# Changing a nanobody against an Acinetobacter TNase-like protein

The target was a TNase-like domain-containing protein from Acinetobacter.

Target sequence: MDIKNISASLLVWLASYGLAHADFVGRVVGVHDGDTITVLTDSNTQYKVRLANIDAPELKQPFGQKAKQVMSDFVFNQPVLIQEQGQDRYGRVIGTVLKGNDNVNRLMVRHGYAWAYRQYLNDSVMINLESYAQQQKLGMWHDANNISPEQWRRMNSQK

Starting nanobody, numbered sequentially rather than by an antibody scheme: EVQLVESGGGVVQPGRSLRLSCAASGFTLNSYAMSWVRQAPGKGLEWIGDILRSGFIIYNPSLKSLVTISRDDSTNTLYLQMNSLRAEDTAIYYCAKFDTDSNVIYDLWGKGTLVTVSS

Folding the sequences together gives this model.
Amino acid sequence: MDIKNISASLLVWLASYGLAHADFVGRVVGVHDGDTITVLTDSNTQYKVRLANIDAPELKQPFGQKAKQVMSDFVFNQPVLIQEQGQDRYGRVIGTVLKGNDNVNRLMVRHGYAWAYRQYLNDSVMINLESYAQQQKLGMWHDANNISPEQWRRMNSQK
Amino acid sequence: EVQLVESGGGVVQPGRSLRLSCAASGFTLNSYAMSWVRQAPGKGLEWIGDILRSGFIIYNPSLKSLVTISRDDSTNTLYLQMNSLRAEDTAIYYCAKFDTDSNVIYDLWGKGTLVTVSS
Repeated sequence: MDIKNISASLLVWLASYGLAHADFVGRVVGVHDGDTITVLTDSNTQYKVRLANIDAPELKQPFGQKAKQVMSDFVFNQPVLIQEQGQDRYGRVIGTVLKGNDNVNRLMVRHGYAWAYRQYLNDSVMINLESYAQQQKLGMWHDANNISPEQWRRMNSQK
Repeated sequence: EVQLVESGGGVVQPGRSLRLSCAASGFTLNSYAMSWVRQAPGKGLEWIGDILRSGFIIYNPSLKSLVTISRDDSTNTLYLQMNSLRAEDTAIYYCAKFDTDSNVIYDLWGKGTLVTVSS
């Protein structure tokens, strides 16, 4: 391969690499539940963002509407930085949401409005925050009968 | 050198207001999230609220109508305003530094200041 072909391959690789790993900023224009938001960039692109490493109660589950409201109180109509970690099969960006220097993913768990998502745990701090929220009976943890969103989804999948 | 010092506690009558202070030294207060926490006699620790690095404040919902957290960056001081105090608000009040990027929930505590609400 000559220099022209090498240069074209490298340029495509750098562009793909940059897009796949680039953080982006935008304003939160939608809050769908306690772990899913819509972010509008300055280029008028909307991204549906699923907060990484957490699992908030489903909207019809107990505390689901409260978790949505807390997420809205944290971020709605505010600028955020999205640290992209991947995408799911539905086209959602999976990432960490930063409001200023505050990690919103961790704050949802810290305050008892989301579970740490243990299946692919790559954030050991998240486990400690969940334990603190449980110990202090914060948010949903004041209810001894609360169940995980995963368990609730299994119990209610026929509906 | 790094420390938190609470002040402003004391004996107050029910229905009155009280403002607690937490002076930080050895670090810049607004570089970290801060908490107010209290412990009533015979009870465990009760979280009152957080102020985040950004200045956003989150309250314990059961206390939200009674308390206001604020921070004065020019004096490196955190405040807890308490209104309409009740006997059940008798407790030792602590400020604490936390960091959601750390495996330690609170890495610095004040000594606490006692508030007694009694007639």

Nothing was measured at the bench: all structures and effects on binding were computed predictions.

## CDR2 and CDR1

The first design changed L to I at position 52, where the leucine lay against the target's D102 and L107. Grafting this change onto the starting binder left its predicted grip about the same. Isoleucine, similar in size and greasiness, touched the same partners. The starting binder remained the reference, the best design so far and the base for the next change.

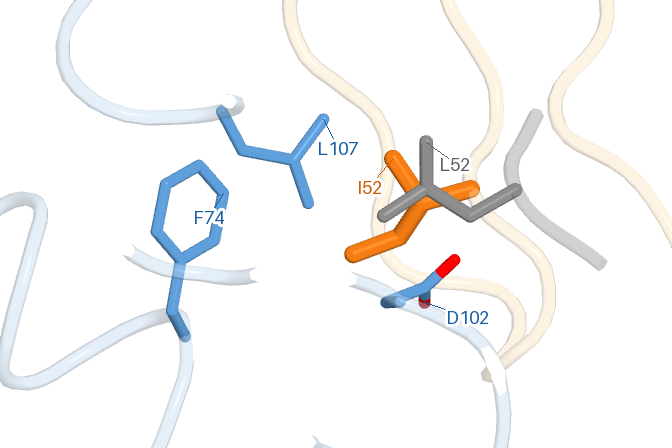
L to I at position 52, with the old side chain gray, the new one orange and target F74, D102 and L107 blue. Throughout, dashed lines are the polar contacts of just the one model drawn; some don't hold up in repeat predictions, and the text doesn't count them.

Next came S to N at position 35, whose serine hydrogen-bonded to the target's R110. The computed verdict on binding was unfavorable. Asparagine made no lasting contact, perhaps because its longer amide could not sit where the small hydroxyl had.

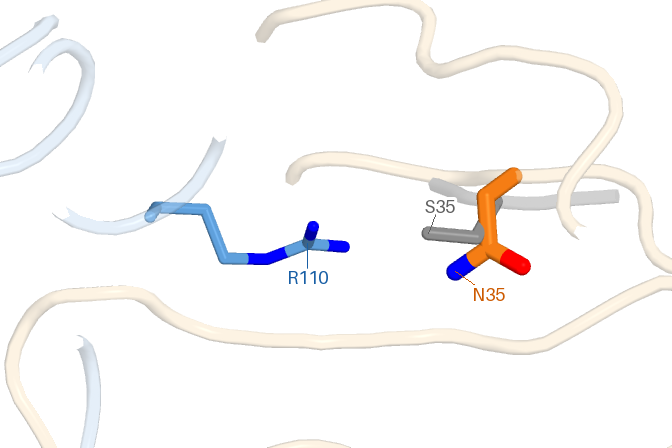
S to N at position 35, beside target R110.

## The CDR3 loop

One design combined F to N at position 98 with D to K at position 101. The phenylalanine had rested on the target's R110, and the aspartate had formed a salt bridge with its R106. The binder ended up with far worse predicted binding and could not be placed reliably. Losing a ring and putting a positive charge near arginine could each have hurt.

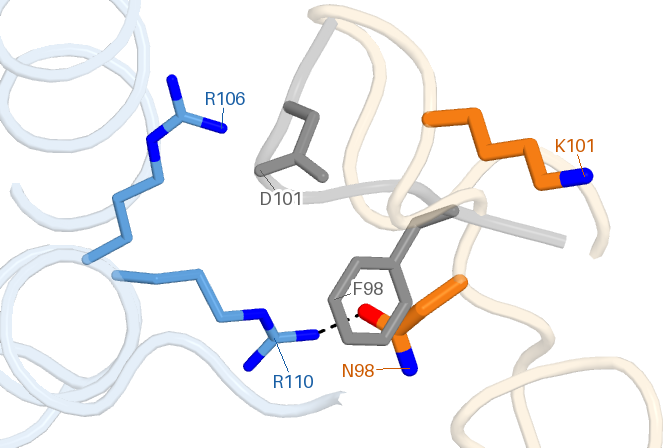
F to N at position 98 and D to K at position 101, with target R106 and R110.

Another changed N to L at position 103, where the asparagine made backbone and side-chain hydrogen bonds to the target's N128. This variant showed a computed gain in affinity and became the reference. Leucine kept the backbone bond and covered the target's S124 and V125, while binder L45 gained a backbone bond to target Q136. The added nonpolar contact probably outweighed the lost hydrogen bond.

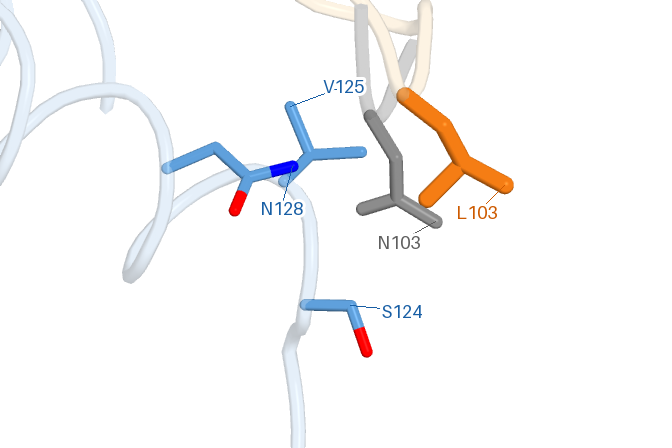
N to L at position 103, with target S124, V125 and N128.

## Around the target's R106 to H111 helix

The change of D to Q at position 50 replaced a residue that formed a salt bridge with target R110 and a hydrogen bond with target H111. It was predicted to leave the nanobody far less able to bind. No dependable binding arrangement emerged, suggesting that a neutral amide could not stand in for the charge.

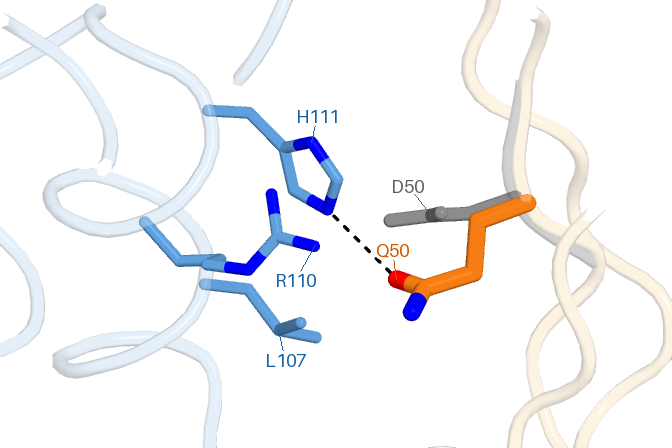
D to Q at position 50, with target L107, R110 and H111.

The next design changed T to V at position 100, where threonine touched the target's R106 and L107 and bonded to that arginine through its backbone. Adding this to the reference left the modelled grip much as it was, and the change was not kept. Valine lost the bond but also reached the target's R110 and L129, possibly an even trade.

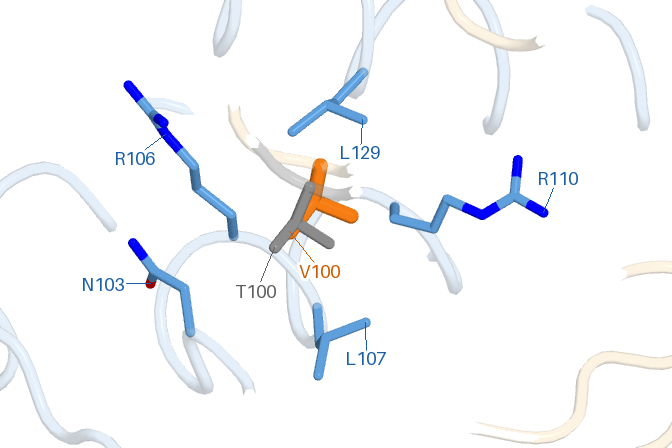
T to V at position 100, with target R106, L107, R110 and L129.

Then came I to L at position 58, which sat against the target's F74 and H111. The predicted verdict was neutral, so isoleucine stayed. Leucine met the same two rings, and moving a branch apparently offered nothing new.

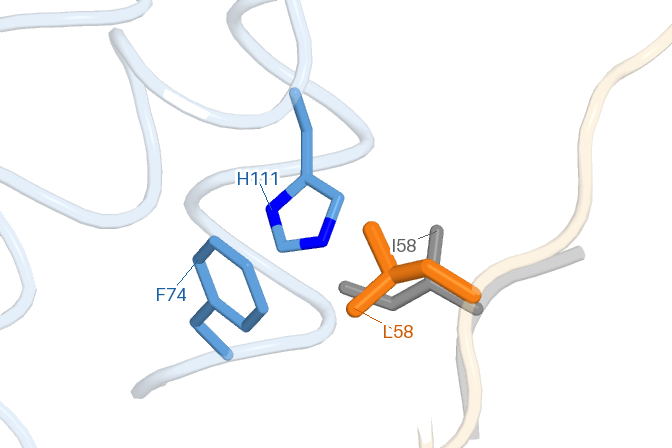
I to L at position 58, with target F74 and H111.

The change of L to R at position 52 replaced a leucine that now touched the target's F74 and L107. The nanobody ended up binding far worse in the prediction, with no trustworthy placement. A long, charged side chain probably suited this nonpolar patch poorly.

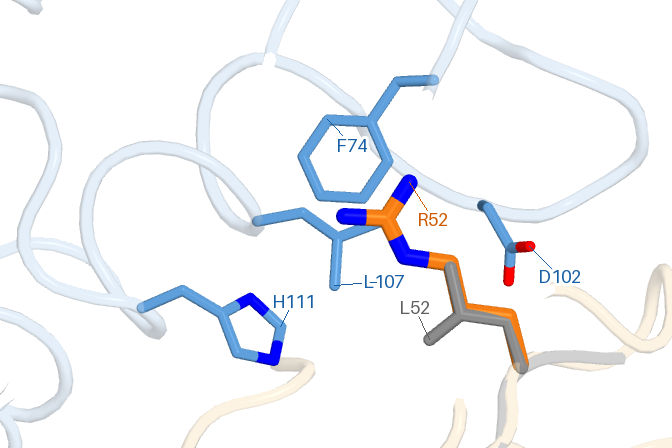
L to R at position 52, overlaid on the earlier design's pose, with target F74, D102, L107 and H111.

A paired design changed D to L at position 50, the partner of target R110 and H111, and I to V at position 105, which lay on target N128, L129 and Y132. The result was a large loss in computed affinity, and the complex could not be modelled with confidence. The earlier glutamine result made the missing charge a likely cause, though valine's share was unknown.

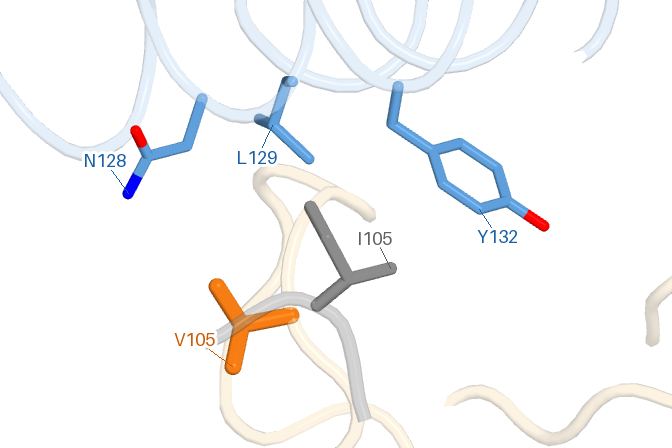
I to V at position 105, overlaid on the earlier design's pose, with target N128, L129 and Y132.

## The CDR2 face

The following design changed L to V at position 52, against the target's F74 and L107. It was predicted to leave the nanobody better able to bind, and became the reference. Valine touched both residues plus target D102. Binder R53 gained packing and a backbone bond to that aspartate, and binder D50 settled against target H111, although binder L45 lost its bond to target Q136. The smaller side chain may have let the loop sit closer.

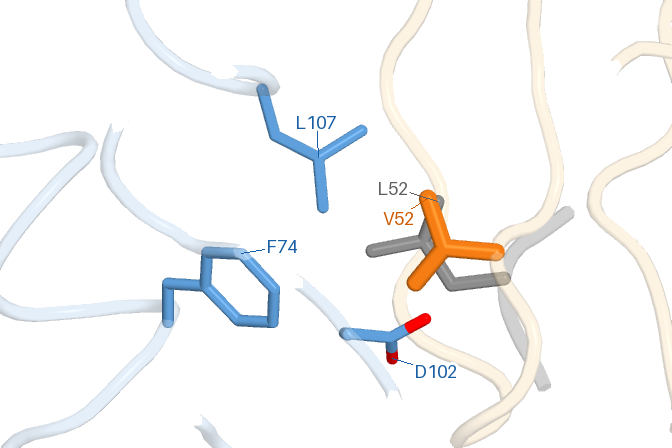
L to V at position 52, with target F74, D102 and L107.

Next was R to S at position 53. Arginine lay along the target's N101 and D102, bonding to the backbone of the first and, through its own backbone, to the second. Grafting in serine greatly loosened the predicted grip. Of those contacts only the bond to D102 survived, and binder S35, L103 and Y106 also lost contacts, though binder D101 gained one. The long side chain may have steadied the whole interface.

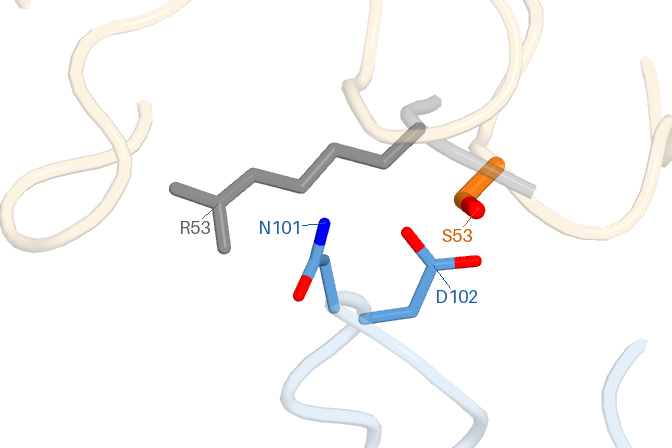
R to S at position 53, with target N101 and D102.

Another design changed D to F at position 50, where aspartate engaged the target's R110 and H111. The computed verdict was strongly unfavorable, and the binder's position was left uncertain. Like glutamine and leucine, phenylalanine lacked the compact acidic group that this site appeared to need.

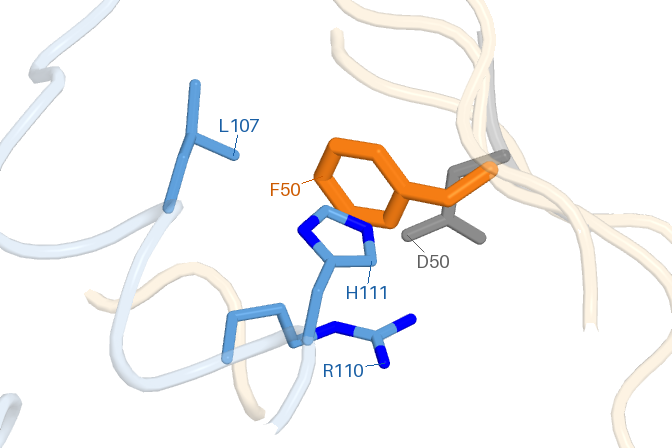
D to F at position 50, overlaid on the earlier design's pose, with target L107, R110 and H111.

Two changes then came together: S to N at position 31, which had no stable target contact, and I to F at position 58, which by then touched only target H111. The binder ended up with better predicted binding, and both entered the reference. Asparagine also made no stable contact, whereas phenylalanine reached the target's V70, F74, H111 and Y113. Binder R53 stopped packing against target D102. Fitting a ring into this aromatic cluster was a plausible explanation, but neither change was tested alone.

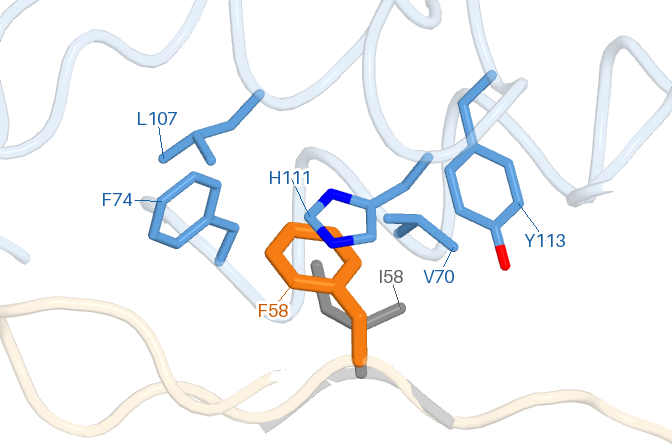
I to F at position 58, with target V70, F74, L107, H111 and Y113.

## Side-chain packing in CDR3 and CDR2

The change of I to F at position 105 replaced the residue lying on the target's N128, L129 and Y132. This variant showed a loss in modelled affinity. The ring found no consistent partner, and binder T100 lost its hold on target R106, despite some new contacts elsewhere. Phenylalanine was probably too bulky for the spot.

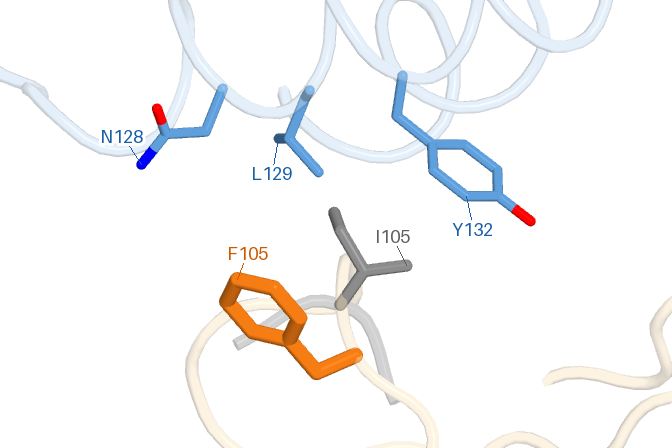
I to F at position 105, with target N128, L129 and Y132.

The next design joined V to I at position 52, beside target F74, D102 and L107, with I to D at position 105, on target N128, L129 and Y132. The pair was expected to leave the nanobody far less able to bind. Position 52 kept its partners, but the aspartate held none and the binder shifted. Placing a charge on a largely nonpolar surface seemed the likelier problem, though the changes were not separated.

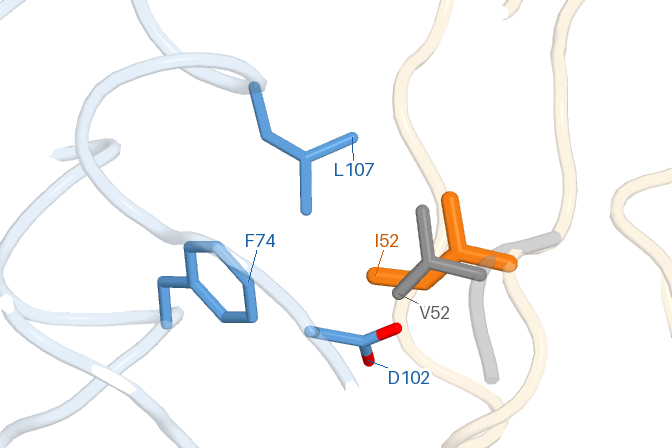
V to I at position 52, with target F74, D102 and L107.

Another combined T to L at position 100 with D to W at position 101. Threonine had touched the target's R106 and L107, and aspartate had paired with that arginine's charge. Together the changes loosened the computed grip. Leucine kept the backbone bond to target R106 and met target L107 and L129, while tryptophan only grazed target R106 and V125. Binder R53 also lost its bond to target N101. The extra bulk apparently did not repay the missing salt bridge.

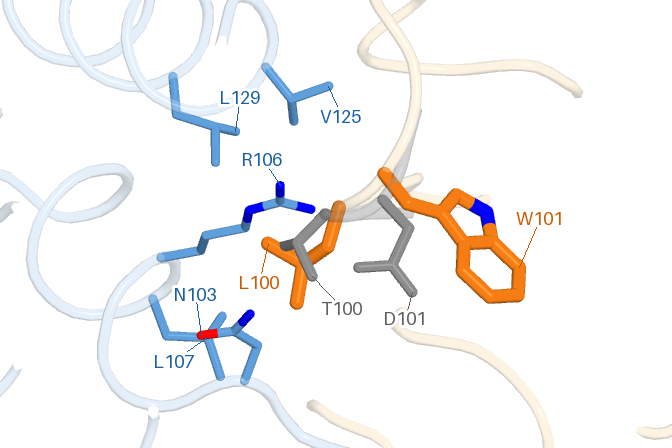
T to L at position 100 and D to W at position 101, with target R106, L107, V125 and L129.

In CDR2, V to I at position 52 was paired with F to I at position 56. Valine had touched the target's F74, D102 and L107, and phenylalanine its D73 and F74. The predicted verdict was unfavorable. Position 56 kept its partners, but position 52 lost target D102, and binder R53 and S54 lost their backbone bonds to it. New framework contacts with target Q136 seemingly did not compensate, and either change could have unsettled the loop.

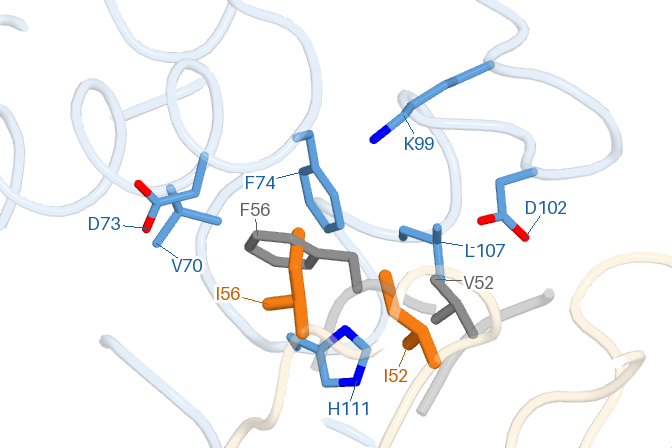
V to I at position 52 and F to I at position 56, with target D73, F74, D102 and L107.

The change of T to V at position 100 was repeated on the newer reference, where threonine still touched the target's R106 and L107. The nanobody was predicted to bind about as well as before, so threonine stayed. Valine again exchanged the backbone bond for contact with target R110 and L129, which seemed to balance out.

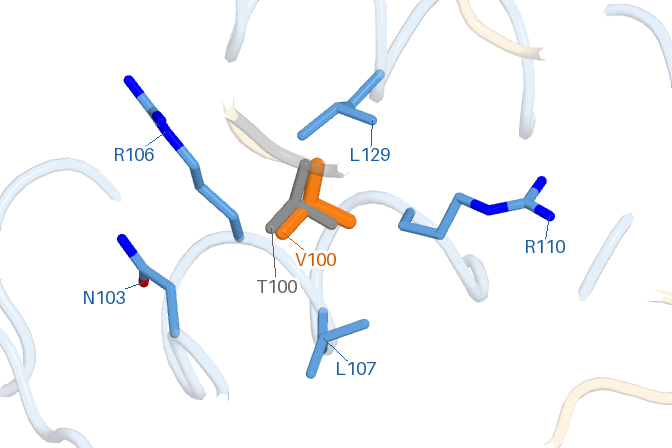
T to V at position 100, with target R106, L107, R110 and L129.

## The whole interface

The best design carried S to N at position 31, L to V at position 52, I to F at position 58 and N to L at position 103. It was predicted to bind far better than the start, and its interface was modelled with confidence.

Final sequence: EVQLVESGGGVVQPGRSLRLSCAASGFTLNNYAMSWVRQAPGKGLEWIGDIVRSGFIFYNPSLKSLVTISRDDSTNTLYLQMNSLRAEDTAIYYCAKFDTDSLVIYDLWGKGTLVTVSS

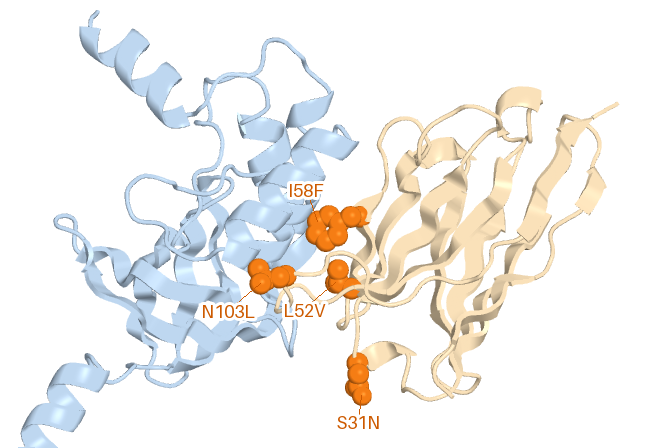
The final complex, with the target pale blue, the binder pale orange and side chains that differ from the start as orange spheres.

The predictions favored a binder that met the target's arginines with acids: D50 against target R110 and, on less direct evidence, D101 against target R106. They also favored keeping binder R53 along the target's N101 and D102, and a small serine at position 35. Binder W47, S54 and Y106 made contacts too, but were never varied.

Around these, the target appeared to want nonpolar side chains of particular sizes: a small valine at binder position 52, leucine at 103, isoleucine at 105 and probably an aromatic ring at 58. Position 100 accepted threonine or valine, while the rings at 56 and 98 seemed worth keeping, although each was changed only in a pair. The predictions argued against removing the acids, shortening position 53 to serine, putting charge at 52 or 105, and crowding position 105 with a ring.